A phenylalanine at the start of a helix, just past a loop bearing a glutamate, was the most distinctive residue of this site. Beyond it ran a long helical surface, rich in leucine and interrupted by polar side chains. The target was acyl-[acyl-carrier-protein]--UDP-N-acetylglucosamine O-acyltransferase from Rickettsia, and the design was a 68-residue minibinder that met it with two helices.

Target sequence: MSNTPKLENHYNKLLQDIMLKTLEQNKTLETYLIQEDFSSTLDELQKINAQLEEYCKIFALLERIKTELAEEDKVYN

Starting binder: SEEEIKLLKEIAKTNKEIHEKVVELEELRKEGDPENEEEIKEIYEEAKKKEKEANKLLKKLLKLVKAN

Structure prediction before any mutation:
Amino acid sequence: MSNTPKLENHYNKLLQDIMLKTLEQNKTLETYLIQEDFSSTLDELQKINAQLEEYCKIFALLERIKTELAEEDKVYN
Amino acid sequence: SEEEIKLLKEIAKTNKEIHEKVVELEELRKEGDPENEEEIKEIYEEAKKKEKEANKLLKKLLKLVKAN
């Protein structure tokens, strides 16, 4: 485990939670698709896409935090 | 990591394909032309296949996130 601060752990937990929620929504999507409820399928897909956009934003923040901490470790350690 | 970015792009592409296929299904069902029933079945099976693919990619991404 790197010398990452509690903020990194917090964002990693958020990424896990979003992914678990997205997997649940994917099961809901499958149900609507099997029922041939295409309008609800499209609505659920839009919700899933919004979750993935949030994931990408948090992922980008986490990557920047990891990069910044790695640069600091080189200078001060 | 590059693998996580690749998975995110693949998931986005797969979800876009599912969206397009379901839009086609909705349009063909509104037309109500019985000659479209085989096309509807083919697109429906492709949409289900892509949905399963998206689920596999999501599970793979979750494994990578937990490994960090």
């Amino acid at each position: 485990m790197s010398n990452t601060p509690k903020l990194e752990n917090h964002y990693n937990k958020l990424l896990q939670d979003i992914m678990l929620k997205t997997l649940e929504q994917n099961k809901t999507l499958e149900t609507y698709l099997i029922q041939e409820d295409f309008s609800s399928t499209l609505d659920e897909l839009q919700k899933i896409n919004a979750q993935l956009e949030e994931y990408c934003k948090i992922f980008a923040l986490l990557e920047r935090i990891k990069t910044e901490l790695a640069e600091e470790d080189k200078v001060y350690n | 990591s590059e693998e996580e970015i690749k998975l995110l792009k693949e998931i986005a592409k797969t979800n876009k394909e599912i969206h397009e296929k379901v839009v086609e299904l909705e349009e063909l069902r509104k037309e109500g032309d019985p000659e479209n029933e085989e096309e509807i079945k083919e697109i429906y099976e492709e949409a289900k296949k892509k949905e399963k693919e998206a689920n596999k990619l999501l599970k793979k991404l979750l494994k990578l996130v937990k490994a960090n």

Every structure here was predicted, and every outcome came from comparing computed interface scores, with nothing measured. Each step edited the baseline, meaning the best design so far, and edits were carried forward only when the variant scored above it.

## Step 1: Positions 5, 8 and 65

With valine in place of Ile5 and isoleucine in place of both Leu8 and Val65, the binder scored below the baseline. Its Ile5 had rested on target Phe59, its Leu8 on target Tyr55 and Cys56, and its Val65 on target Leu15, Gln16 and Tyr55. The variant could not be placed reliably. All three positions stayed hydrophobic, so side-chain shape may have mattered at this end.

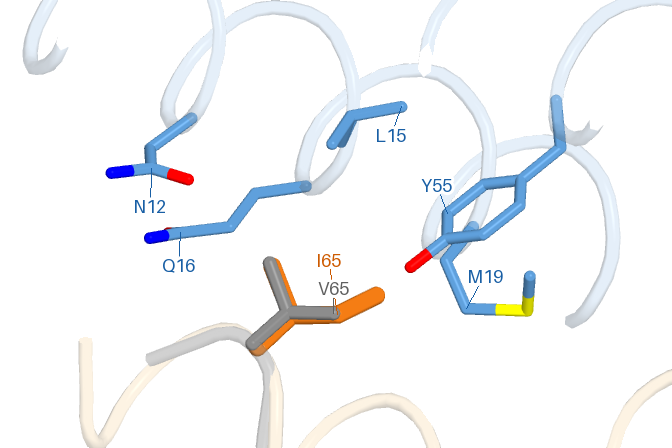
Isoleucine (orange) in place of binder Val65 (gray), with target residues including Leu15, Gln16 and Tyr55 in blue. Here and below, any dashes link polar atoms that lie close in one sampled model; a bond that most other predictions lack is treated as absent in the text.

## Step 2: Position 58

Isoleucine in place of Leu58 gave a far better predicted binder, which became the baseline. From the binder's second helix, both side chains lay against target Met19, Thr22, Leu23 and Asn26. Isoleucine branches nearer the backbone and may have fitted this patch more snugly.

Elsewhere, binder Lys52 gained a salt bridge to target Glu30, and binder Glu4 no longer sat near the like charge of target Glu63, although binder Asn15 lost its hydrogen bond to target Asn49.

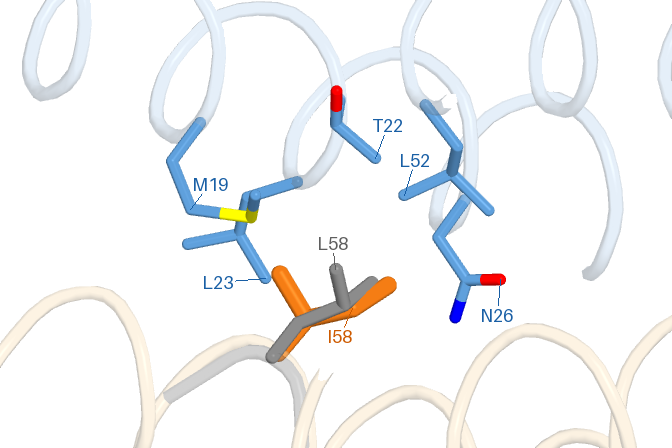
Isoleucine in place of binder Leu58, with target Met19, Thr22, Leu23 and Asn26.

## Step 3: Positions 8, 19 and 26

Isoleucine in place of Leu8, leucine in place of His19 and tyrosine in place of Glu26 made a design far inferior by the score. The binder sat differently on the target. Its position 8 moved from target Tyr55 and Cys56 to Phe38 and Thr41, and position 19 from target Leu42 and Leu45 to Thr22, Leu23 and Asn26. The new tyrosine met target Gln16 and Met19. A greasier first helix may have encouraged this other arrangement.

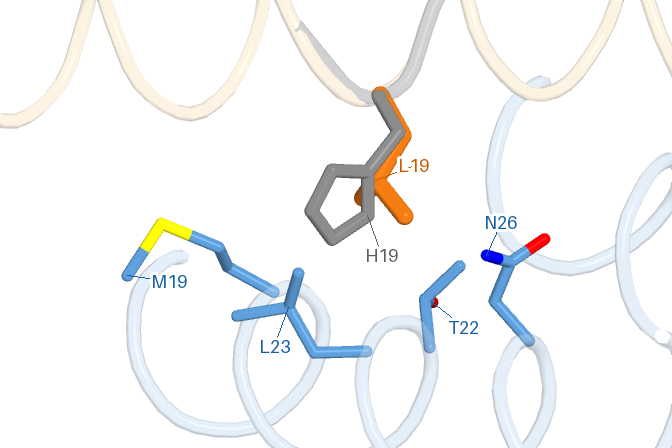
Leucine in place of binder His19 near target Thr22, Leu23 and Asn26, with the old binder superimposed on the new pose.

## Step 4: Positions 25, 59 and 65

The variant with tryptophan in place of Leu25, methionine in place of Lys59 and tyrosine in place of Val65 scored far below the baseline. Each position kept its partners, while the tryptophan also reached target Glu36 and the tyrosine hydrogen-bonded to target Tyr55. However, binder Asn15 and Val23 came away from target Leu45 and Leu42, respectively. Large rings at both ends may have loosened the middle of the interface.

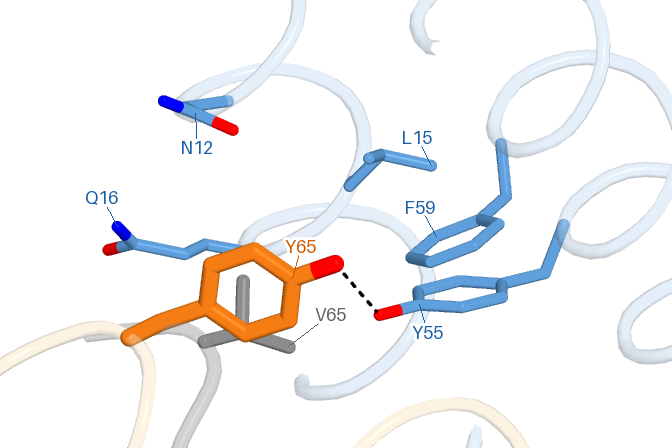
Tyrosine in place of binder Val65, with target Leu15, Gln16, Tyr55 and Phe59.

## Step 5: Positions 23, 25 and 58

Tyrosine in place of each of Val23, Leu25 and Ile58 produced a poorer predicted binder. Binder position 23 lost its hold on target Leu42, whereas Tyr25 added a hydrogen bond to target Glu36 and Tyr58 extended to target Leu52. The salt bridge from binder Lys52 disappeared, as did the contact of binder Val65 with target Tyr55. The rings' extra reach apparently did not repay these losses.

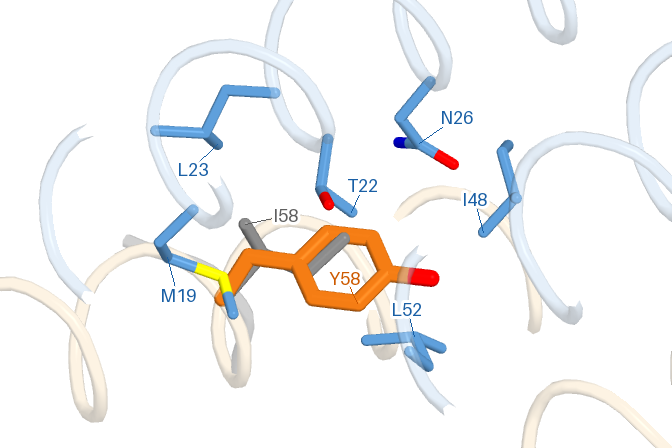
Tyrosine in place of binder Ile58, with target Met19, Thr22, Leu23, Asn26 and Leu52.

## Step 6: Positions 8 and 62

Lysine in place of Leu8, together with methionine in place of Leu62, scored far below the baseline. Binder Leu8 had covered target Tyr55 and Cys56, and binder Leu62 had covered target Met19 and Leu20. No trustworthy arrangement emerged for the variant. Burying a lysine's charge is costly and was a plausible cause, but the methionine could have contributed too.

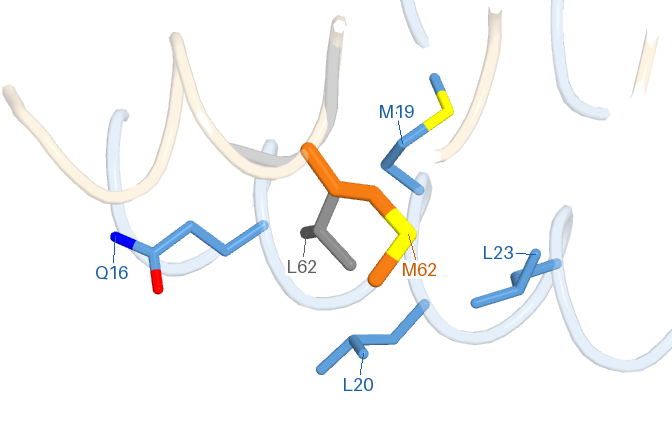
Methionine in place of binder Leu62 near target Met19 and Leu20, with the variant superimposed on the earlier design's pose.

## Step 7: Positions 23 and 44

Phenylalanine in place of Val23 and glutamate in place of Tyr44 left the score about unchanged. The phenylalanine only grazed target Leu42, against which valine had packed. The glutamate gave up the tyrosine's hydrogen bonds to the backbone of target Leu33 and Ile34 and brought a like charge near target Glu36. New packing, of binder Lys48 on target Ile34 and binder Glu51 on target Asn26, may have compensated.

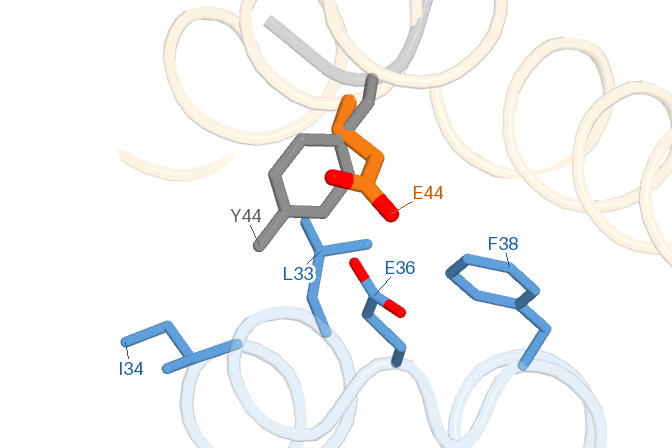
Glutamate in place of binder Tyr44, with target Leu33, Ile34, Glu36 and Phe38.

## Step 8: Positions 15 and 51

With histidine in place of Asn15 and valine in place of Glu51, the design was superior by the score, and both edits were kept. Midway along the first helix, binder His15 retained the contact with target Leu45, reached Ile48 and hydrogen-bonded to target Asn26.

On the second helix, binder Glu51 had hydrogen-bonded to that same asparagine but lay close to the negative charge of target Glu30. Valine removed this pairing, packed against target Leu29 and Glu30, and still bonded to Asn26 through the backbone. Less repulsion and fuller packing were both plausible benefits, though neither edit was tried alone.

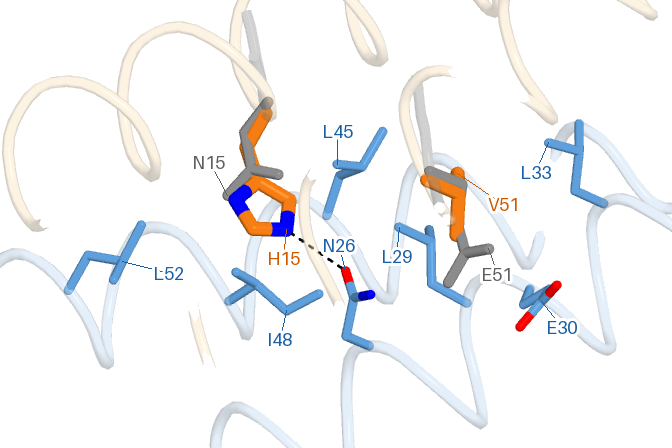
Histidine in place of binder Asn15 and valine in place of Glu51, with target Asn26, Leu29, Glu30, Leu45 and Ile48.

## Step 9: Position 29

Lysine in place of Arg29 scored about level with the baseline. At the end of the binder's first helix, either side chain formed a salt bridge with target Glu36 and leaned on target Phe38. A positive charge on a long, flexible chain seemed sufficient for this role.

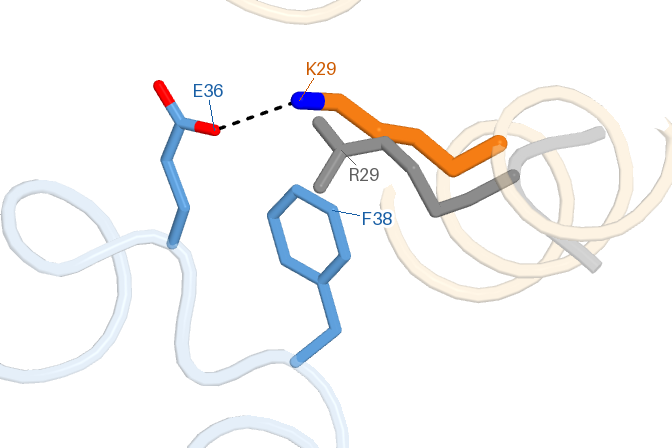
Lysine in place of binder Arg29, with target Glu36 and Phe38.

## Step 10: Positions 26 and 54

Aspartate in place of Glu26 and threonine in place of Ala54 yielded a comparable predicted binder. Both binder positions had been marginal, and now the aspartate met target Phe38 and Leu42 while the threonine met target Asn26. Binder His15 switched its hydrogen bond from target Asn26 to the backbone of Leu45, and binder Ile18 and His19 lost some packing. Gains and losses appeared to cancel.

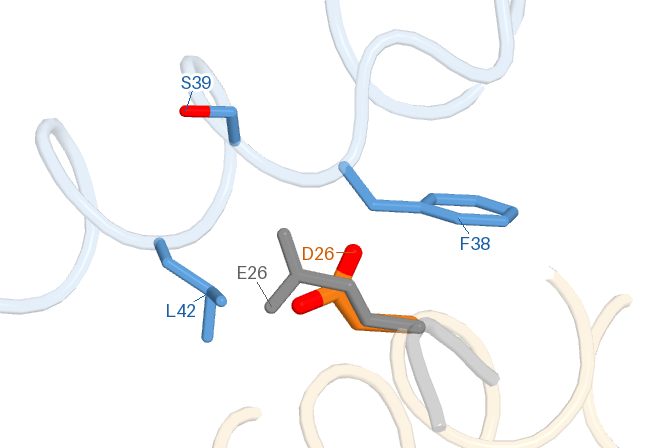
Aspartate in place of binder Glu26, with target Phe38, Ser39 and Leu42.

## Step 11: Positions 18 and 52

Valine in place of Ile18 and phenylalanine in place of Lys52 made no clear difference to the score. The shorter valine kept target Leu45 but no longer reached Leu29. In this baseline the lysine had only brushed target Glu30, and the phenylalanine found no stable partner, so little seemed to be at stake there.

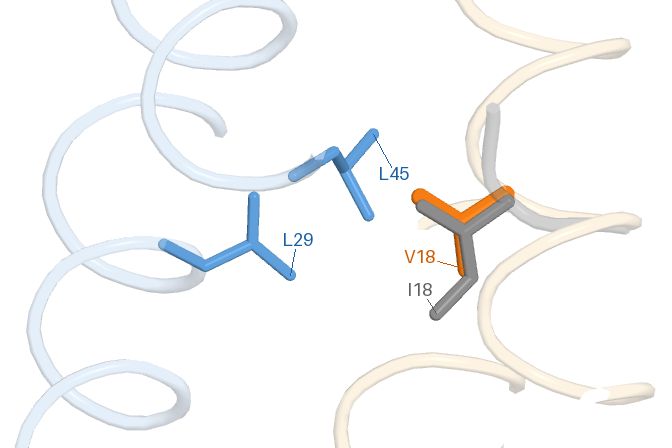
Valine in place of binder Ile18, with target Leu29 and Leu45.

## Step 12: Positions 5, 18 and 22

Combining leucine in place of Ile5, valine in place of Ile18 and alanine in place of Val22 gave a far poorer predicted binder. The leucine stayed on target Phe59, the valine again lost target Leu29, and the alanine kept target Leu42 but lost Phe38 and Thr41. The same valine had been tolerated in step 11. Shortening two neighbours on one helical face may have left a gap, although the altered shape at binder position 5 could also have been responsible.

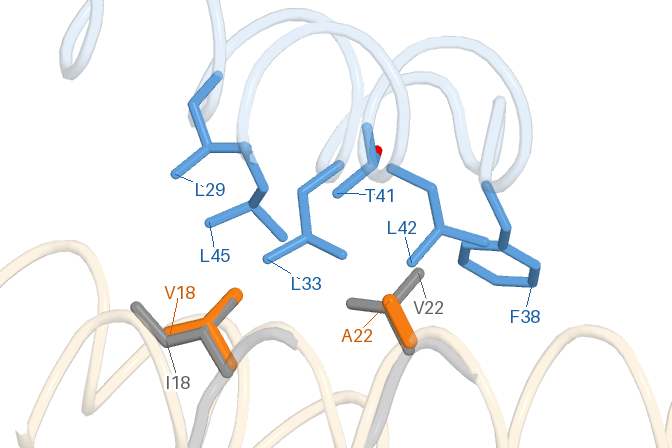
Alanine in place of binder Val22 and valine in place of Ile18, with target Leu29, Phe38, Thr41, Leu42 and Leu45.

## Step 13: Positions 4, 58 and 66

Methionine in place of Glu4, valine in place of Ile58 and histidine in place of Lys66 roughly matched the baseline's score. Binder position 4 moved from target Phe59 to Leu15. The valine held target Met19 and Leu23 but not Thr22 or Asn26, and the histidine scarcely reached the lysine's partner, target Gln16. Contacts also shifted along the binder's first helix, without clearly explaining why the score held.

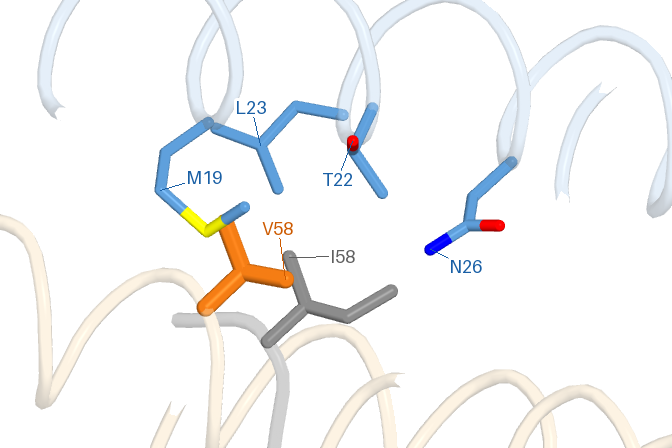
Valine in place of binder Ile58, with target Met19, Thr22, Leu23 and Asn26.

## Step 14: Position 51

Isoleucine in place of Val51 was neither superior nor inferior by the score. It lay against target Asn26 and Glu30, without the valine's backbone hydrogen bond or its contact with target Leu29. Both side chains were uncharged and branched, which may have mattered more than their exact partners.

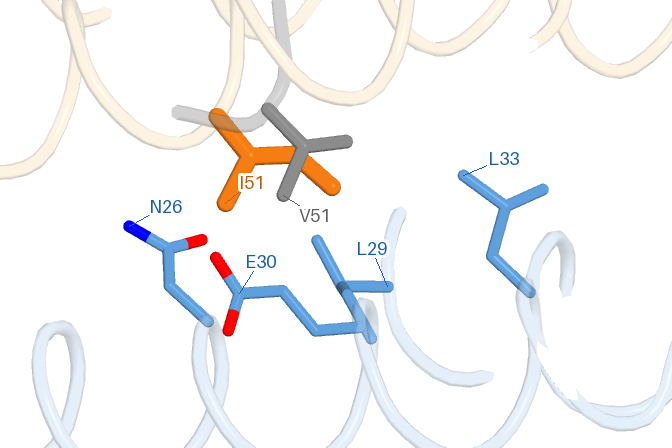
Isoleucine in place of binder Val51, with target Asn26, Leu29, Glu30 and Leu33.

## Step 15: Position 48

With arginine in place of Lys48, the score stayed about where it was. Arginine kept the contact with target Leu33 and added Ile34, while nearby binder Tyr44 lost its hydrogen bond to the Ile34 backbone and its packing on target Glu36. This looked like an even exchange.

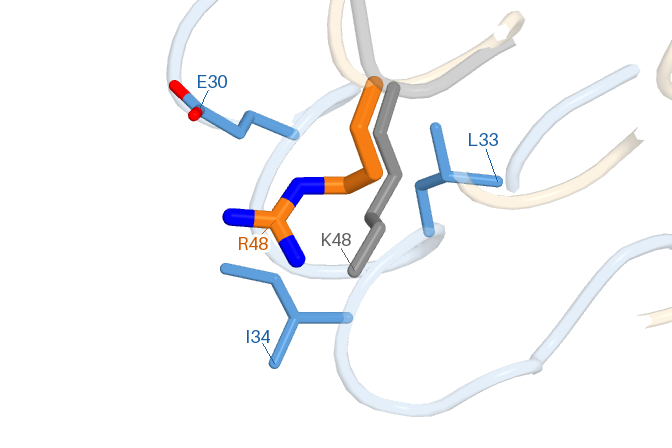
Arginine in place of binder Lys48, with target Glu30, Leu33 and Ile34.

## Step 16: Positions 22, 44 and 54

Alanine in place of Val22, lysine in place of Tyr44 and methionine in place of Ala54 scored above the baseline, and all three were kept. The lysine gave up the tyrosine's hydrogen bonds to the target backbone, but still lay along target Leu33 and formed a salt bridge with Glu36. The methionine lightly touched target Thr22, Asn26, Ile48 and Leu52, and the alanine again held only target Leu42.

Binder His15 also shifted, trading its bond to target Asn26 for one to the Leu45 backbone and settling against target Asn49 and Leu52. The new charge pair was a plausible contributor, but no edit was isolated. Alanine at binder position 22 had also featured in the large drop of step 12, so its own effect remained unclear.

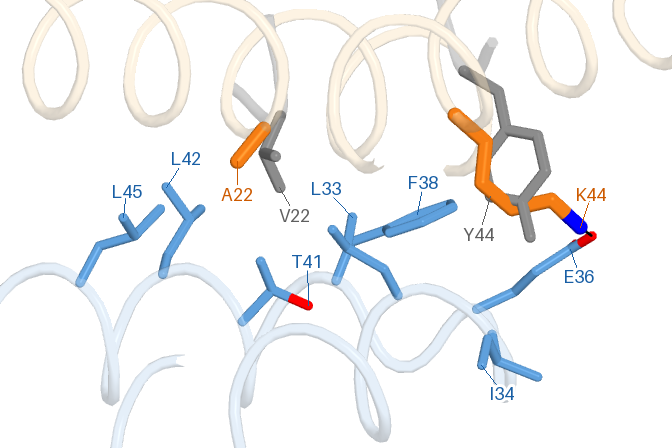
Lysine in place of binder Tyr44 and alanine in place of Val22, with target Leu33, Glu36, Phe38 and Leu42.

## What the predictions favored

The design from step 16 was the best overall and a far better predicted binder than the start. It carried the new residues His15, Ala22, Lys44, Val51, Met54 and Ile58.

Final binder: SEEEIKLLKEIAKTHKEIHEKAVELEELRKEGDPENEEEIKEIKEEAKKKVKEMNKLIKKLLKLVKAN

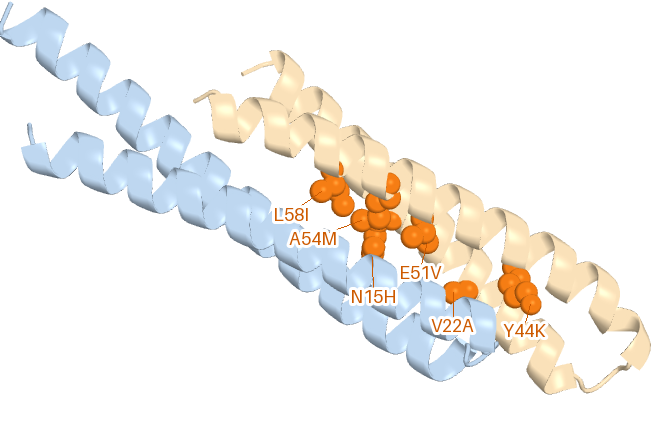
The whole final complex, with the target pale blue, the binder pale orange and side chains that differ from the start as orange spheres.

The predictions favored medium-sized aliphatic side chains along the target's hydrophobic surface. Binder Ile5, Leu8, Ile11, Ile18 and Leu25 covered target Phe59, Tyr55, Leu52, Leu45 and Phe38, respectively, while binder Ile58, Leu61 and Leu62 gathered around target Met19. Isoleucine at position 58 was the only gain traced to a single edit.

In the middle, the favored binder paired histidine at 15 with an uncharged valine or isoleucine at 51, beside target Glu30. Near target Glu36, it offered positive charge: arginine or lysine at binder position 29 and, as part of a combined edit, lysine at 44.

The cautions all came from combined edits. The predictions disfavored designs that replaced binder Leu8, put large aromatic rings at position 25 along with 58 or 65, made positions 19 and 26 greasier, or shortened 18 and 22 while altering 5. Overall, they favored close aliphatic packing without added aromatic bulk, with neutral or positive side chains facing target Glu30 and Glu36.